User: The target is a rice protein containing a ubiquitin-like protease domain: MKKPVAYLNPCRISKPNHTYTLDEKKLPEHIKAMSSEERKAYVAQRHHEKVLDVATYVAIALESTQDKECVYAPYAFDDHWIVFLLYPKYNEVIVLDSLDKDSNTYQEFLRILDLAFKRYYQRGGQRKNSRERIFVRNKWPCHKQPVGTVLCGYYYCEFLRVNGKYCANYDELPKFPI
The starting antibody Fv is: VH: QVQLLESGAELARPGASVKLSCKASGYTFTHYLLQWVRQRPGQGLEWIGAINPRNGETRYSQKFKGKATLTADTSSSTASMQLSSLASEDSAVYYCARMNEEESYWGQGTSVTVSS VL: DIQMTQSPSSLSASLGGKVTITCKANQDIEYYLAWYQHKPGKGPRLLIYYGFFLQSGISSRFSGSGSGRDYSFSISNLEPEDAATYYCLQDLVTPYTFGGGTKLEIK

In silico complex, binder last:
Amino acid sequence: MKKPVAYLNPCRISKPNHTYTLDEKKLPEHIKAMSSEERKAYVAQRHHEKVLDVATYVAIALESTQDKECVYAPYAFDDHWIVFLLYPKYNEVIVLDSLDKDSNTYQEFLRILDLAFKRYYQRGGQRKNSRERIFVRNKWPCHKQPVGTVLCGYYYCEFLRVNGKYCANYDELPKFPI
Amino acid sequence: QVQLLESGAELARPGASVKLSCKASGYTFTHYLLQWVRQRPGQGLEWIGAINPRNGETRYSQKFKGKATLTADTSSSTASMQLSSLASEDSAVYYCARMNEEESYWGQGTSVTVSS
Amino acid sequence: DIQMTQSPSSLSASLGGKVTITCKANQDIEYYLAWYQHKPGKGPRLLIYYGFFLQSGISSRFSGSGSGRDYSFSISNLEPEDAATYYCLQDLVTPYTFGGGTKLEIK
């Protein structure tokens, strides 16, 4: 059962891992004493720390899996699951979304990927083209669920179950079953 | 711990070439890009280019293409920059650096003086 | 190439005071901006990366902010050792480009 691709841990990259909010009903004592402006700065600082933590995890994972061209990033946000196909040697990301949600819904995670791909390169990672910023391909042809259904978990598992069959090599752009 | 030790000052005549070296220690040389920056007298910092020691790939500022040539020797953990066809405007302090987003290490600088 | 306009070019301030330096890029650089301190005879020292993260071991008297094209750097509670030249650097894309520098003198 050889894996032709590498996988990120979905528990390390999900939206809650890179976002921070205060629960007004459970404010710590030192936060209660803050002005509105102080709270905004505190929340922003904590949020940025979480973004950096996730970017660091991704970068380390990419550095340790350089023998693979494609890395699967299973990502959960807002009761939806999608799969990002990461090609760090080409600075490219392909989005497998059975609903083709607007990319604004995961824009922060794309920014995290850009940070991680940059670190991959700065740490001597191979680059096979001249791209310096990630190139994102969304609305990629793949199996699509009917609008209004709650079957994204099923389609997500199907993307994973094929275990890199359609995407392990960059020069054969992924052609997932429609 | 991480150290970048640059070669000594250079005095050269116009039209000559010099080769500056940067010996890295305290980290795995092939795991990081090395970059070069210069500062001419009375002026700010200028980025010259970078090399990936793992595979020898380079990037250059357009201003320095044809002027600077970056190489890396993994057996000695040493990066080098050759400056060719030297002119007076090439007189500067040249730095090597490991410039990660979250951390940065710099050599002490190598002074190059071009005079007739 | 991305152009960085840094201001002011020089600045004089008193001990214990606060200064602010700005950099403006000619395009959106998406937080890919660092702030360096440079003293004569030494290599530059990274203070701030990605617009607002403090480098490890750097005093919280240093701070960075901004977004898009417009970034600011501040030093509070000025100390004598803060006398230096400060540079912003965009590292979004190569060639990486520095601002023109700000020479800070402490009176």
Where is the site?

Advisor: It spans helical residues around His48 and from Arg111 to Arg123, plus loop residues including Glu132 and Arg133. Antibody residues carry HC (heavy chain) or LC (light chain), numbered sequentially along each; unlabelled residues are the target's. All structures and binding effects here come from computation, not measurement.

User: What do LC T94V and Y96H do?

Advisor: In CDR-L3, LC Thr94 hydrogen-bonds to Glu132 through side chain and backbone, while LC Tyr96 grazes Lys118 and Gln122. Computed binding goes down sharply, with no reliable pose. Valine lacks threonine's hydroxyl, which may contribute.

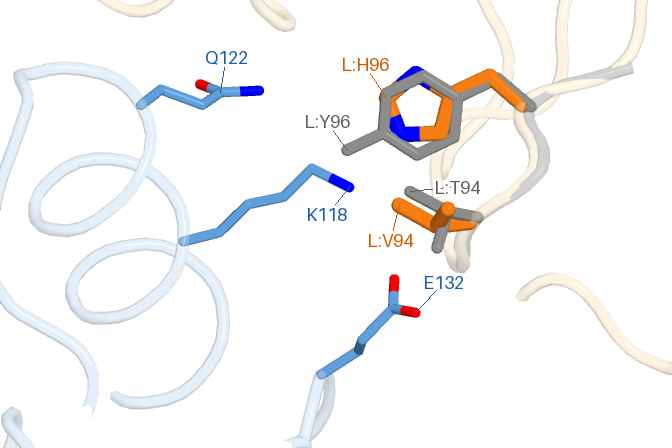
LC T94V and Y96H overlaid on the parent's pose near Lys118, Gln122 and Glu132, with old side chains gray, new ones orange and target residues blue. Throughout, dashed lines are the polar contacts of just the one model drawn; a bond that most other predictions lack is treated as absent in the text.

User: And HC E101D with LC F53N?

Advisor: HC Glu101 in CDR-H3 touches Lys118 and Gln122, and LC Phe53 in CDR-L2 rests on His48 and Leu52. Predicted affinity increases, so this candidate becomes the parent, the design that further mutations build on. HC Asp101 forms a salt bridge with Arg119, LC Asn53 keeps Leu52, and LC Tyr50 gains His48 and Leu52. Either the charge pair or the repacking could be responsible.

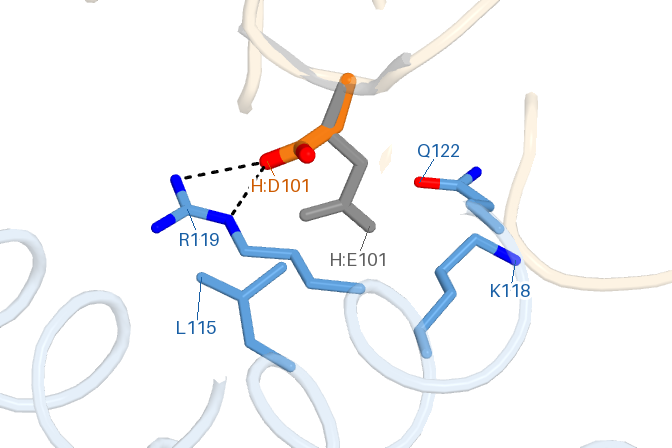
HC E101D near Lys118, Arg119 and Gln122.

User: What about HC E57K and E102D with LC Y96K?

Advisor: HC Glu57 hydrogen-bonds to Tyr121, HC Glu102 pairs with Arg119 and Arg123, and LC Tyr96 now hydrogen-bonds to Lys118. The set is predicted to be very harmful, leaving placement uncertain. This basic surface may repel the added lysines.

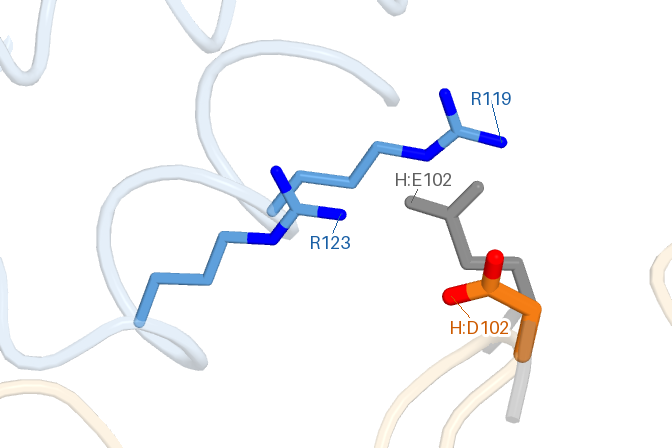
HC E102D overlaid on the parent's pose near Arg119 and Arg123.

User: How do LC E30D and L92D fare?

Advisor: LC Glu30 in CDR-L1 pairs with Arg133 but lies near the like-charged Asp114. LC Leu92 touches Arg133, and its backbone bonds to Lys118. Computed binding goes down. LC Asp30 pairs with Arg111, and LC Asp92 with Lys118 and Arg133, but LC Asp91 loses its backbone bond to Lys118 and LC Val93 leaves Arg133. The new salt bridges apparently do not repay such losses.

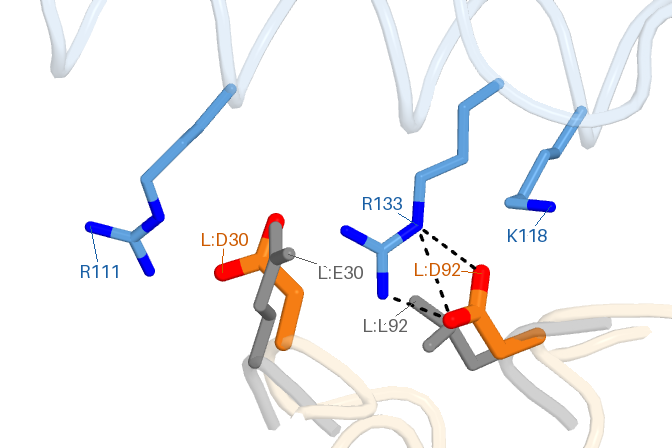
LC L92D and E30D near Arg111, Lys118 and Arg133.

User: Suppose HC H31F and E102Q join LC Y32W?

Advisor: HC His31 shares a backbone bond with Gly124, and HC Glu102 bridges Arg119 and Arg123. LC Tyr32 hydrogen-bonds to Asp114 and Leu115's backbone, lying against Leu115 and Lys118. Predicted affinity decreases steeply. HC Phe31 makes only glancing contact, neutral HC Gln102 cannot form salt bridges, and LC Trp32 keeps the packing without the hydrogen bonds. These polar losses may add up.

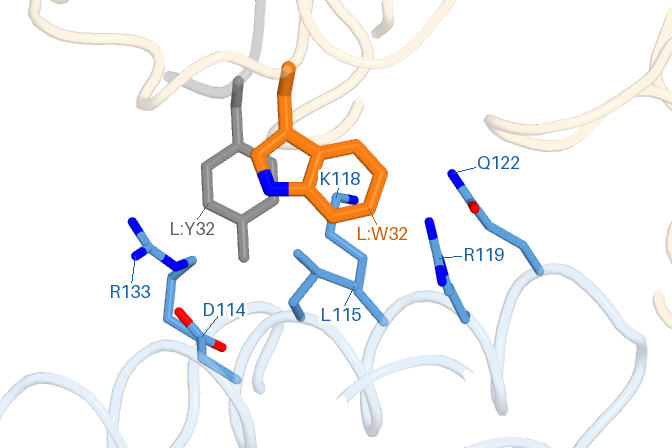
LC Y32W near Asp114, Leu115 and Lys118.

User: What happens with LC Y32I and L92G?

Advisor: LC Tyr32 contacts Asp114, Leu115 and Lys118, and LC Leu92 contacts Lys118 and Arg133. The pair is expected to reduce affinity greatly, and no dependable pose emerges. Glycine may loosen CDR-L3 while isoleucine removes a polar group nearby.

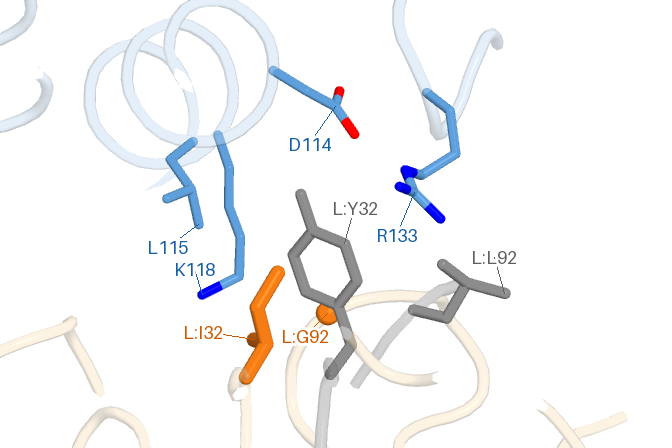
LC Y32I and L92G near Asp114, Leu115, Lys118 and Arg133.

User: And HC Y32S and E102D with LC Y96T?

Advisor: HC Tyr32 leans on Arg123, HC Glu102 pairs with Arg119 and Arg123, and LC Tyr96 bonds to Lys118. Computed binding goes up, making this the parent. HC Asp102 touches Arg119 and keeps the Arg123 bridge, while HC Ser32 and LC Thr96 contact little or nothing. HC Asn100 and LC Asp91 gain Gln122, perhaps because smaller neighbors let the loops settle. With E102D tolerated here, the lysines become likelier causes of the earlier drop.

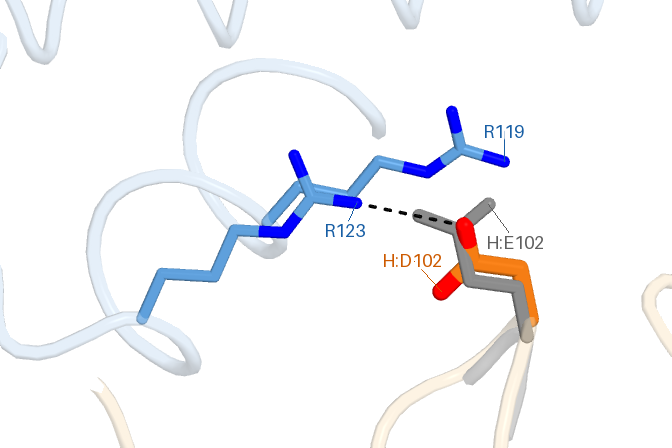
HC E102D near Arg119 and Arg123.

User: What do LC V93K and T94P do?

Advisor: LC Val93 sits against Glu132 and Arg133, and LC Thr94 hydrogen-bonds to Glu132. Together the mutations are predicted to be harmful. LC Lys93 only brushes Glu132, and LC Pro94 touches it without hydrogen bonds. Proline has neither a hydroxyl nor a backbone NH, so, as with valine, lost bonding is a plausible cause.

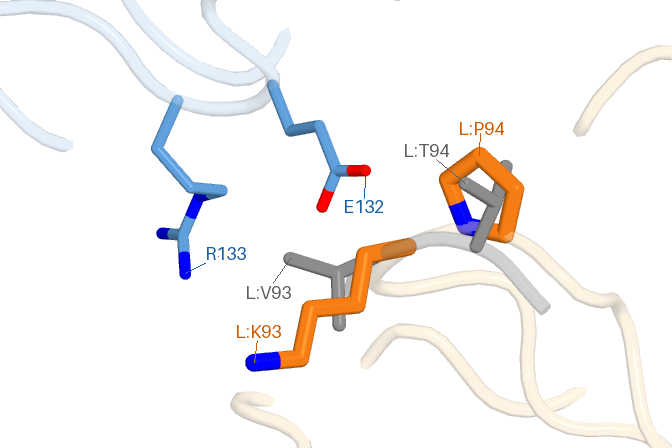
LC T94P and V93K near Glu132 and Arg133.

User: How about HC S32K and R54Y with LC Y32W?

Advisor: HC Ser32 skims Gln122 through Gly124, HC Arg54 bonds to Gln66 and Gly124's backbone, and LC Tyr32 contacts Asp114, Leu115 and Lys118. Computed binding goes far down, without a trustworthy pose. Lysine near Arg123 could be repelled, and tryptophan, now in two sharply weakened predictions, may be too bulky.

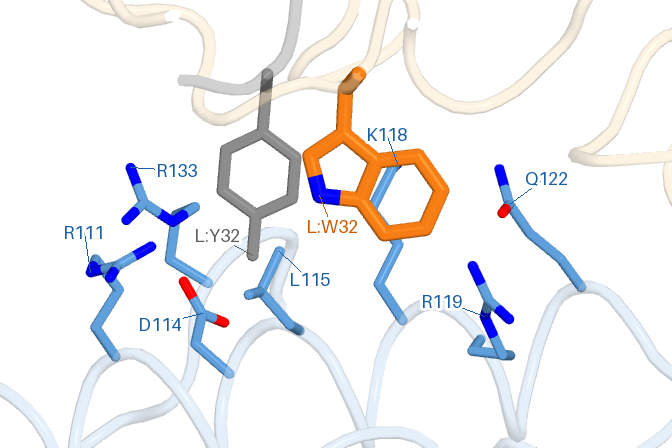
LC Y32W near Asp114, Leu115 and Lys118.

User: What of LC F52N, N53V and L92M?

Advisor: LC Phe52 rests on His48, LC Asn53 on Leu52, and LC Leu92 on Arg133, with a backbone bond to Lys118. This candidate is expected to enhance affinity and takes over as parent. LC Asn52 adds a hydrogen bond to His48, LC Val53 covers His48, Glu49 and Leu52, and LC Met92 keeps only Arg133. A closer fit of CDR-L2 to that helix seems the likeliest reason.

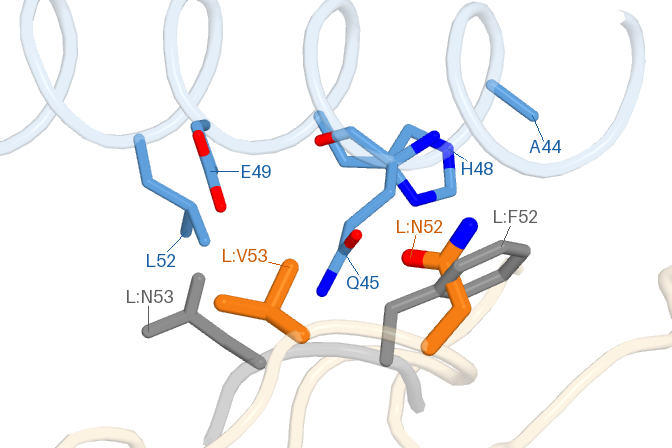
LC N53V and F52N near His48, Glu49 and Leu52.

User: And LC E30T, D91A and V93Y?

Advisor: LC Glu30 pairs with Arg133, LC Asp91 holds Lys118 by packing and a backbone bond, and LC Val93 touches Glu132 and Arg133. Predicted affinity decreases drastically, and the pose is unresolved. Removing two acids probably weakens attraction to this basic patch, and tyrosine may crowd it.

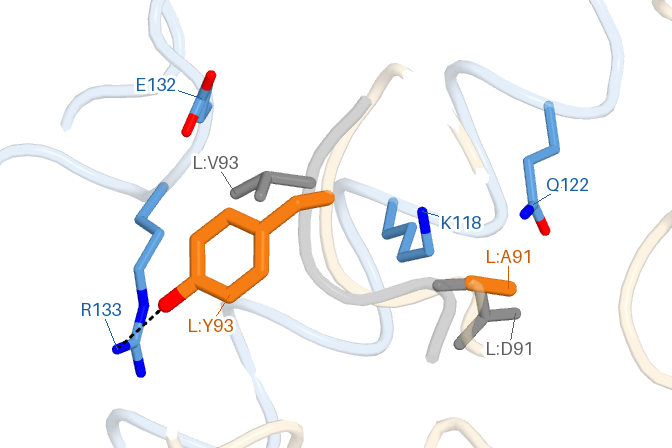
LC V93Y and D91A near Lys118, Glu132 and Arg133.

User: What if HC H31R accompanies the reversions HC D101E and LC M92L?

Advisor: HC His31 now only skims Gln122 through Gly124, HC Asp101 pairs with Arg119, and LC Met92 touches Arg133. The combination is predicted to be harmless, about level with the parent, which stays. HC Arg31 remains peripheral, HC Glu101 loses the salt bridge, and LC Leu92 regains its backbone bond to Lys118. These effects may cancel, or each may be small.

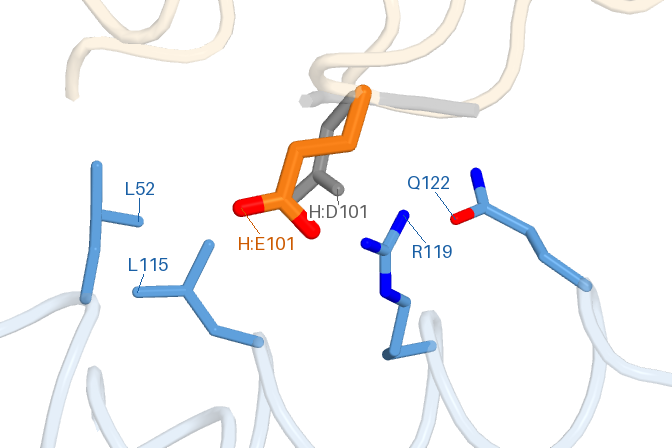
HC D101E near Arg119 and Gln122.

User: How do HC L33F and LC E30P fare?

Advisor: HC Leu33 in CDR-H1 nestles against Tyr121 and Gln122, sharing a backbone bond with the latter, and LC Glu30 pairs with Arg133. They are expected to reduce affinity severely, with no credible pose. Phenylalanine may not fit, and proline removes a charge and could distort CDR-L1.

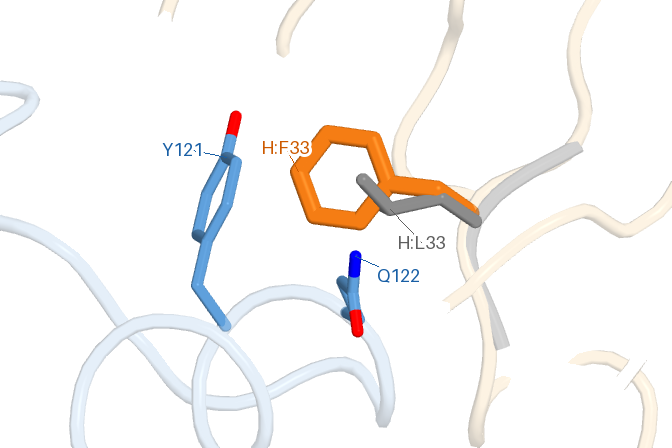
HC L33F overlaid on the parent's pose near Tyr121 and Gln122.

User: What about HC N52H with LC Y31F and Y32N?

Advisor: HC Asn52 touches Gly124, LC Tyr31 touches His48, and LC Tyr32 contacts Asp114, Leu115 and Lys118. Computed binding is essentially unchanged, and the parent stays. HC His52 bonds to the backbones of Tyr121 and Gly124, though HC Leu33 and HC Arg59 lose Tyr121. LC Phe31 keeps His48, LC Asn32 bonds to Lys118, and LC Glu30 gains Arg111. New polar contacts seem to offset the losses, so LC Tyr32 is replaceable in this setting.

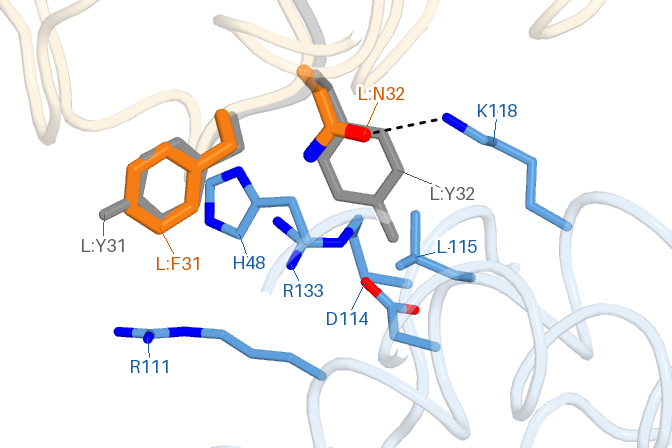
LC Y32N and Y31F near His48, Asp114, Leu115 and Lys118.

User: And HC R54K with LC Y50S and D91E?

Advisor: HC Arg54 lies against Gly124 and bonds to its backbone, LC Tyr50 spans His48, Leu52 and Leu115, and LC Asp91 holds Lys118. Predicted affinity decreases markedly. HC Lys54 keeps just the hydrogen bond, LC Ser50 retains only His48, and LC Glu91 hardly meets Lys118. Losing the ring's cover over two leucines may be especially costly, though no candidate tests that alone.

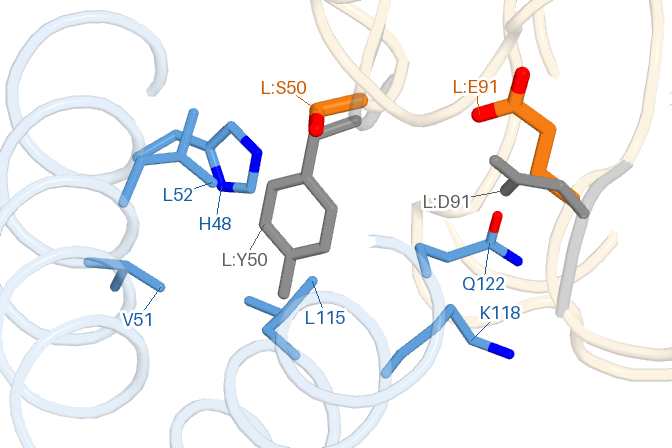
LC Y50S and D91E near His48, Leu52, Leu115 and Lys118.

User: Which design is best overall?

Advisor: It is the parent carrying HC Y32S, E101D and E102D with LC F52N, F53V, L92M and Y96T. Its predicted affinity is far above the start's, and its interface is confidently modelled.

Its sequence is: VH: QVQLLESGAELARPGASVKLSCKASGYTFTHSLLQWVRQRPGQGLEWIGAINPRNGETRYSQKFKGKATLTADTSSSTASMQLSSLASEDSAVYYCARMNDDESYWGQGTSVTVSS VL: DIQMTQSPSSLSASLGGKVTITCKANQDIEYYLAWYQHKPGKGPRLLIYYGNVLQSGISSRFSGSGSGRDYSFSISNLEPEDAATYYCLQDMVTPTTFGGGTKLEIK

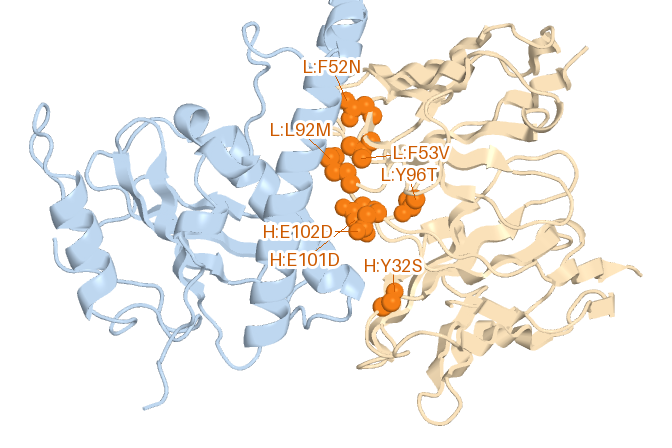
The final complex, with the target pale blue, the binder pale orange and side chains that differ from the start as orange spheres.

User: What does this target want from a binder?

Advisor: The predictions favor acids facing its basic residues: HC Asp101 and Asp102 by Arg119, LC Asp91 by Lys118, and LC Glu30 by Arg133. They favor hydrophobic cover from LC Tyr50 and Val53 over Leu52, HC Leu33 against Tyr121 and Gln122, and LC Val93 and leucine or methionine at LC 92 by Arg133. Hydrogen bonds come from LC Asn52 to His48, LC Thr94 to Glu132, and tyrosine or asparagine at LC 32 to the helix bearing Lys118. Small residues suit HC 32 and LC 96.

They disfavor added lysines near the basic patches, extra bulk at HC 33 or LC 32, proline or glycine at the tested LC contacts, and salt bridges gained at the expense of packing. Every candidate combines mutations, so each single-position preference remains an inference.